# Editing a minibinder against Arabidopsis LEA14

The target was LEA14, a probable desiccation-related protein from Arabidopsis thaliana. Its site combined the largely hydrophobic face of an N-terminal helix with neighbouring loops and strands.

Target sequence: MASLLDKAKDFVADKLTAIPKPEGSVTDVDLKDVNRDSVEYLAKVSVTNPYSHSIPICEISFTFHSAGREIGKGKIPDPGSLKAKDMTALDIPVVVPYSILFNLARDVGVDWDIDYELQIGLTIDLPVVGEFTIPISSKGEIKLPTFKDFF

Starting minibinder, 84 residues: SIFMTISIVVSIAKRGDYYMNIIQSPRSSERQKRIARRELRIVLNDFRMERARAIEEHKNEPHHKKFAMDMIDMLIKDGREVLN

All structures and binding outcomes described here were computed, not measured.

## The Ser52 loop and the target helix

The first design changed binder Glu61 to Val and ranked worse than the start. From a binder loop, the glutamate had hydrogen-bonded to both the side chain and backbone of target Ser52. Valine could only rest against that serine, which suggested that the polar contacts mattered.

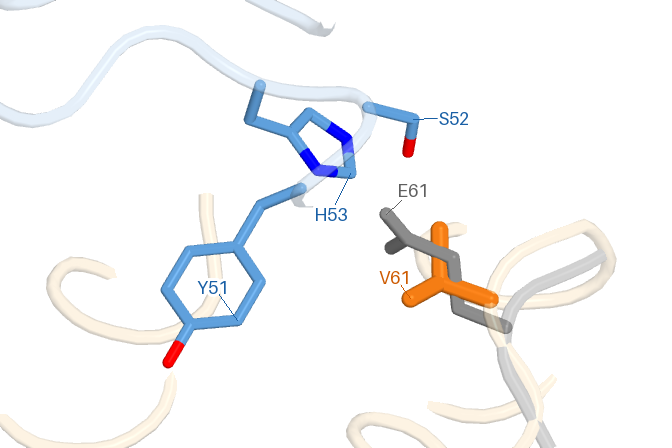
Glu61 to Val beside target Tyr51, Ser52 and His53, with the old side chain gray, the new one orange and target residues blue. Each close-up shows one of several predicted models, with close polar atoms joined by dashes; only those that persist from model to model count as bonds in the text.

Ala13 to Tyr, in binder helix 1, was predicted to be severely damaging. The alanine had sat against target Leu4, and with tyrosine there the binder could not be placed reliably. The ring probably needed more room than the site offered.

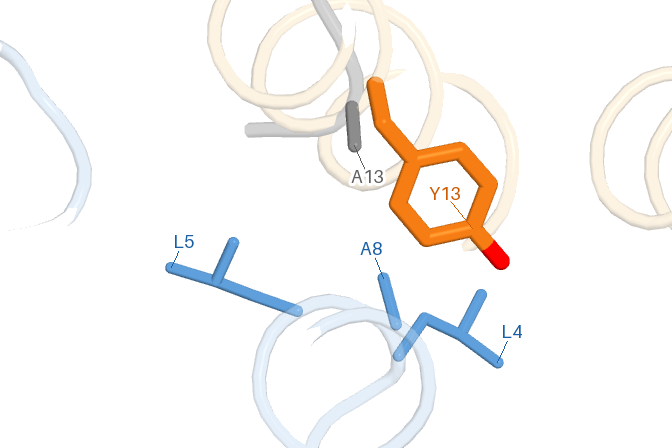
Ala13 to Tyr near target Leu4, Leu5 and Ala8.

The next design combined Ile2 to Phe, Leu75 to Trp, Asp78 to Glu and Gly79 to Asp, and ranked far worse. In binder helix 3, Leu75 had covered target Leu4 and Ala8, while Asp78 formed a salt bridge with target Lys7. No convincing complex emerged. Crowding was plausible, since every side chain grew, but no single edit could be blamed.

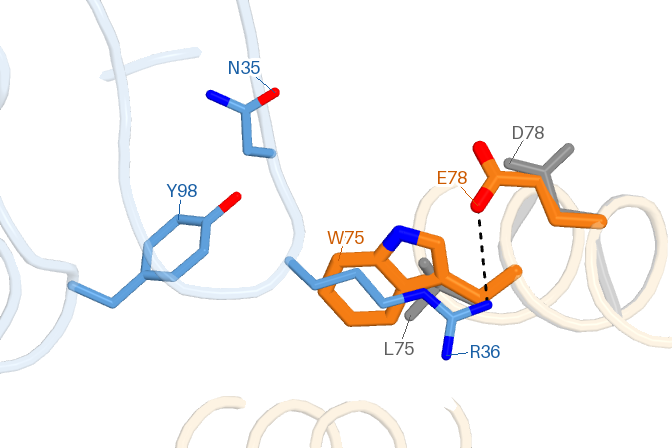
Leu75 to Trp and Asp78 to Glu, with the old binder overlaid on the new pose and target Asn35, Arg36 and Tyr98 drawn.

His64 to Val, in helix 3, was predicted to be tolerated, with no real gain, so the start remained the working design. Histidine had met target Ile19 and Tyr51, whereas valine only grazed Ile19 and Pro20. Binder Ile2 picked up both former partners, perhaps compensating.

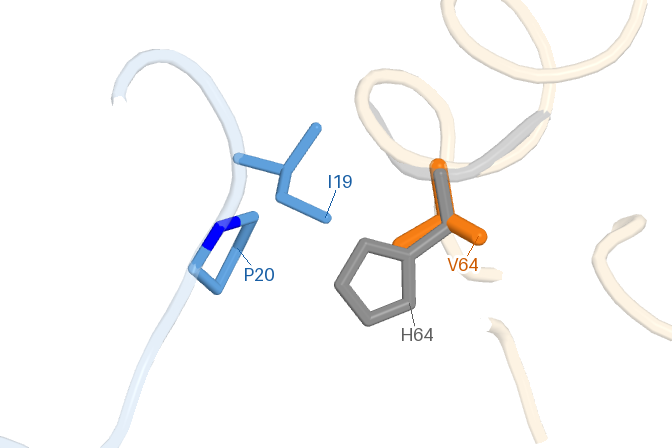
His64 to Val near target Ile19 and Pro20, with the old binder overlaid on the new pose.

Changing Glu61 to Thr ranked worse. Threonine can form hydrogen bonds, but it made no lasting target contact, probably being too short to replace glutamate at target Ser52.

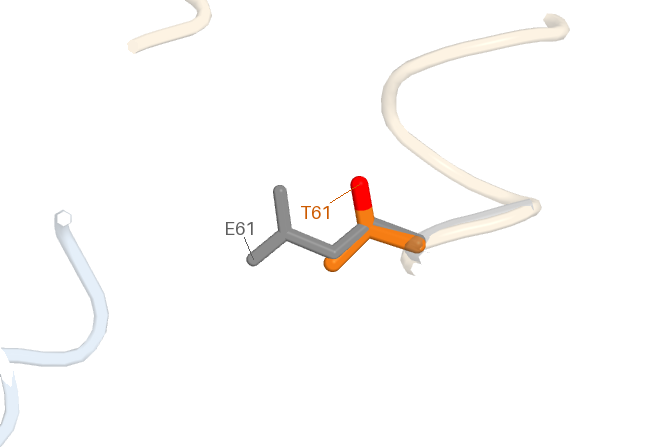
Glu61 to Thr, with the old binder superimposed on the new pose.

Asp78 to Ala left the ranking about level and was not kept. Alanine still touched target Lys7, so the salt bridge appeared dispensable in this background.

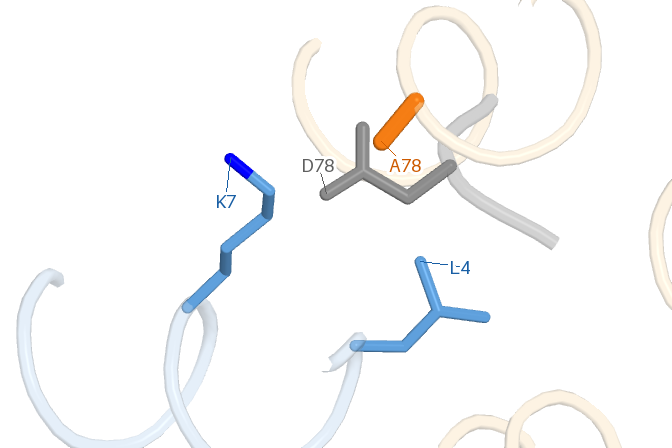
Asp78 to Ala beside target Leu4 and Lys7.

Together, Ser1 to His, Ile6 to Met, Glu61 to Tyr and His64 to Ile were predicted to be damaging. The original residues had contacted target His53, Val12, Ser52, Ile19 and Tyr51. Their replacements gave no dependable pose, so the individual effects could not be read.

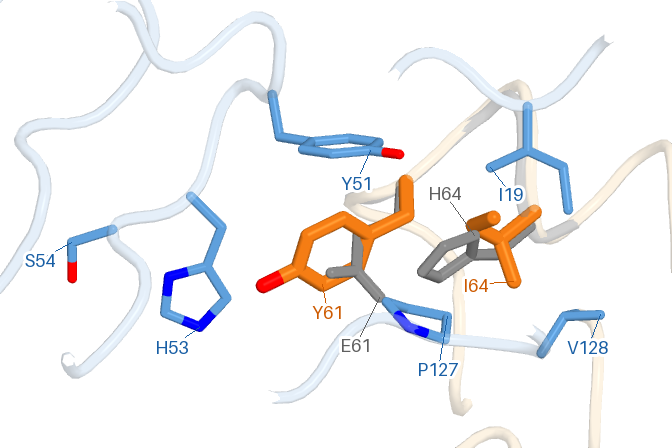
His64 to Ile and Glu61 to Tyr, with the old binder overlaid on the new pose, among target Ile19, Tyr51, His53 and Pro127.

With Glu61 to Asn, the design ranked slightly worse. Asparagine also lost hold of target Ser52, but binder Ser1 now hydrogen-bonded to that serine, which may have softened the loss.

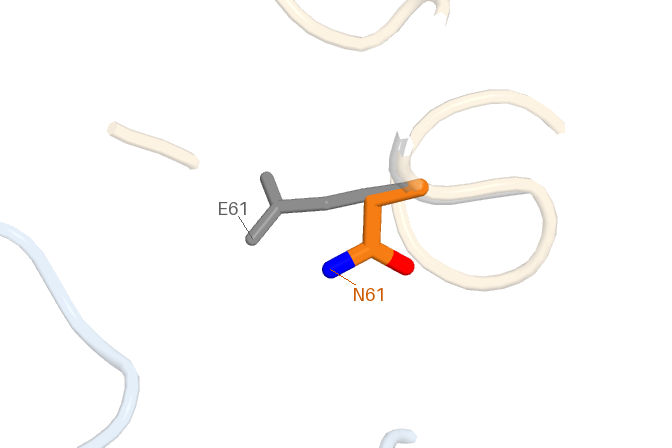
Glu61 to Asn, with the old binder superimposed on the new pose.

## The helical face around target Phe11 and Lys7

Phe67 to Gly ranked slightly better and became the working design. This helix 3 ring had lain across target Phe11, Val12, Lys15 and Ile19, whereas glycine only brushed Phe11 and Leu16. Binder Ile2 and Met71 gained contacts with target Leu16, but the contacts did not clearly explain why losing so much hydrophobic surface helped.

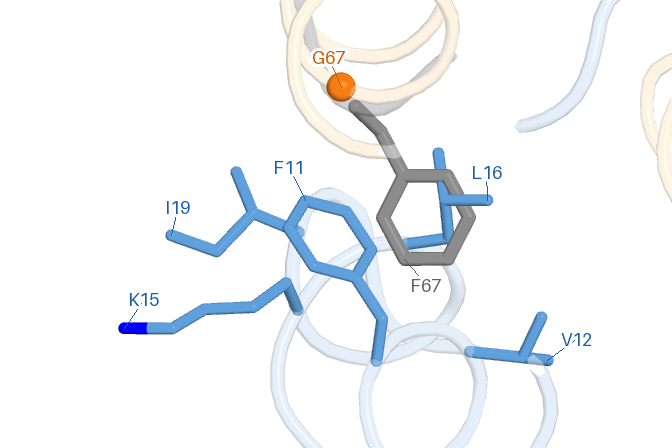
Phe67 to Gly against target Phe11, Val12, Lys15, Leu16 and Ile19.

On that background, Met71 to Phe was predicted to be damaging. One helical turn from Gly67, the ring kept methionine's contacts with target Phe11 and Leu16 and added Ala8 and Val12. Elsewhere, binder Ile2 lost target Leu16 and binder Val10 lost target Leu5, so the richer local packing may have cost some fit along helix 1.

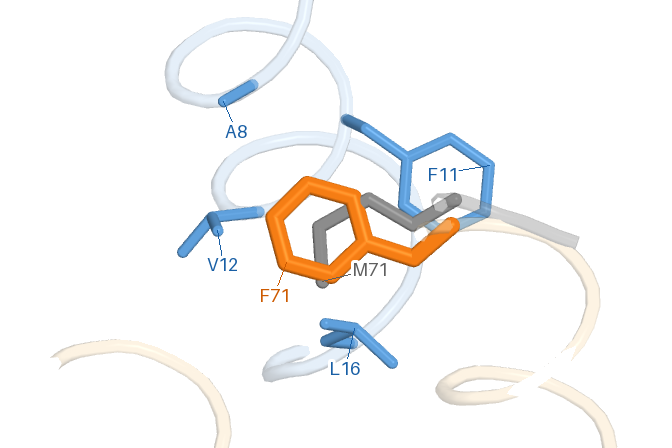
Met71 to Phe against target Ala8, Phe11, Val12 and Leu16.

Asp78 to Ala, now made alongside Gly67, ranked far worse. Without the carboxylate that paired with target Lys7, the binder had no reliable placement. The same edit had been neutral with Phe67 present, so the salt bridge apparently mattered more once helix 3 had lost that ring.

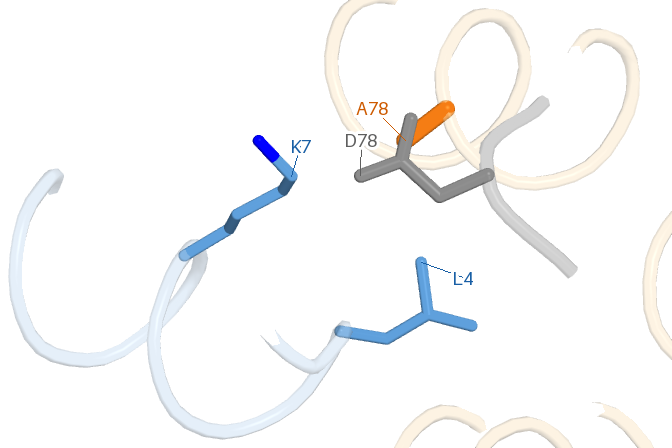
Asp78 to Ala near target Leu4 and Lys7.

A design combining Val10 to Gly, His64 to Phe, Gly67 to Phe and Met71 to Phe ranked far better and took over as the working design. Phe64 met target Ile19, Tyr51 and His53, where histidine had touched Pro20 and Tyr51. The restored Phe67 stretched along the target helix from Phe11 to Ile19, and Phe71 covered Ala8, Phe11 and Val12. In helix 1, Gly10 largely gave up valine's contacts with target Leu5 and Val129.

The rings on successive turns plausibly formed a continuous nonpolar ridge suited to this face. No edit could take the credit alone, and Phe71 by itself had ranked worse.

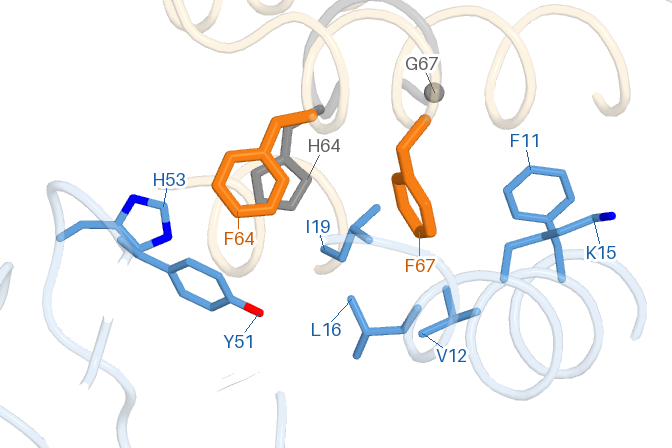
His64 to Phe and Gly67 to Phe among target Phe11, Val12, Lys15, Leu16, Ile19, Tyr51 and His53.

## The hydrophobic patches at target Ile55 and Val12

Phe3 to Thr was predicted to be highly damaging. Near the start of helix 1, the ring had nestled among target His53, Ile55, Pro56, Ile124 and Leu126. Threonine touched only Pro127, and was presumably too small and polar to fill that mostly hydrophobic patch.

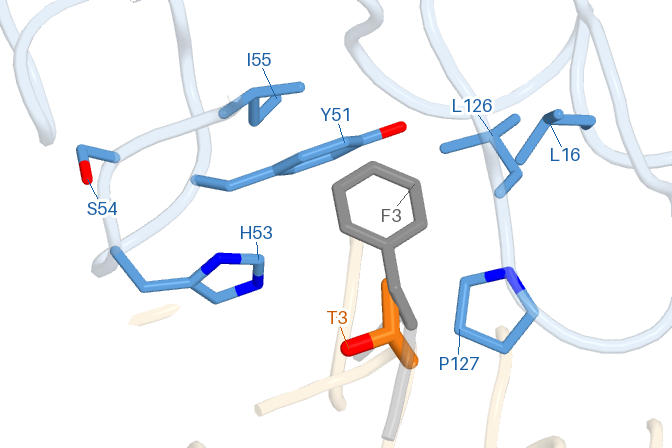
Phe3 to Thr with target residues including His53, Ile55, Leu126 and Pro127.

Phe71 to Leu made little difference to the ranking, and phenylalanine stayed. Leucine lost target Val12 but held Ala8 and Phe11, suggesting that an aliphatic side chain could do most of the job.

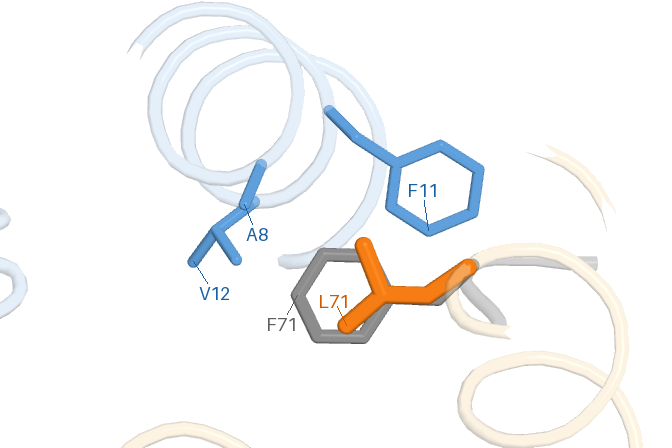
Phe71 to Leu against target Ala8, Phe11 and Val12.

## The Pro127 loop and the neighbouring helix

The combination of Ser7 to Val, Gly10 to Trp, His63 to Trp and Phe67 to Glu ranked far worse. Ser7 and Gly10 had faced the target's Pro127 loop, His63 had touched target Ile19 and Pro20, and Phe67 had covered the helical face. No trustworthy pose remained. Either the bulky tryptophans or a charge on the nonpolar ridge could have been responsible.

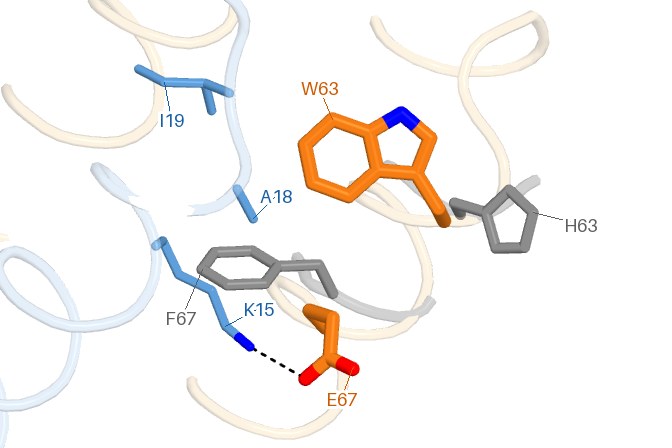
Phe67 to Glu and His63 to Trp near target Lys15, Ala18 and Ile19, with the old binder overlaid on the new pose.

Ser7 to Glu was predicted to be slightly advantageous and joined the working design. Serine had touched only target Pro127. Glutamate lay along Leu126, Pro127 and Val128 and hydrogen-bonded to the backbone of Val128 and Val129. Even a hydrophobic loop can expose backbone amides, and the longer side chain probably brought an acceptor within their reach.

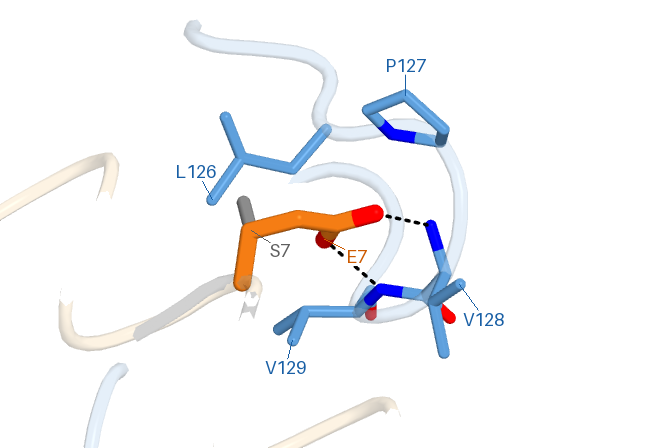
Ser7 to Glu beside target Leu126, Pro127, Val128 and Val129.

With Glu7 in place, Phe71 to Leu ranked about the same and was not adopted. Leucine again kept target Ala8 and Phe11 while losing Val12. Binder Glu7 lost its hydrogen bond to target Val128, perhaps offset by binder Phe3 gaining target Tyr51 and Leu126.

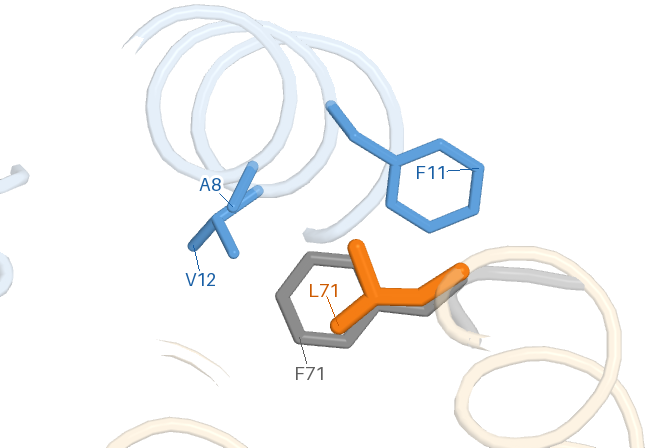
Phe71 to Leu beside target Ala8, Phe11 and Val12.

## The whole interface

The best design carried Ser7 to Glu, Val10 to Gly, His64 to Phe and Met71 to Phe, with its original Phe67 restored. It ranked far better than the start, and its interface was predicted with confidence.

Final sequence: SIFMTIEIVGSIAKRGDYYMNIIQSPRSSERQKRIARRELRIVLNDFRMERARAIEEHKNEPHFKKFAMDFIDMLIKDGREVLN

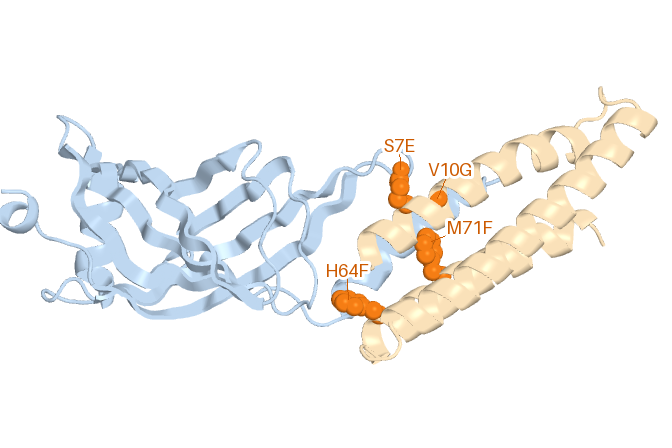
The final complex, with the target pale blue, the binder pale orange and side chains that differ from the start as orange spheres.

The predictions favored a binder that covered both the target helix and the adjoining loops with hydrophobic side chains. That meant a large one like Phe3 against target Ile55 and Ile124, and a ridge at binder positions 64, 67 and 71 running from target Tyr51 to Ala8. Leucine served about as well as phenylalanine at 71, and the ridge's benefit was seen only together with Gly10.

Around this core they favored acidic binder residues: Glu7 at the backbone of the Pro127 loop, Glu61 at target Ser52, and Asp78 at target Lys7, which mattered when Phe67 was absent. Binder Asp17 also hydrogen-bonded to the start of the target helix, though it was never varied. They disfavored a small polar residue at binder position 3, a bulky ring at 13, and shorter neutral side chains at 61. Combinations placing tryptophan at 10, 63 or 75, or a charge at 67, also ranked far worse, although those edits were never isolated.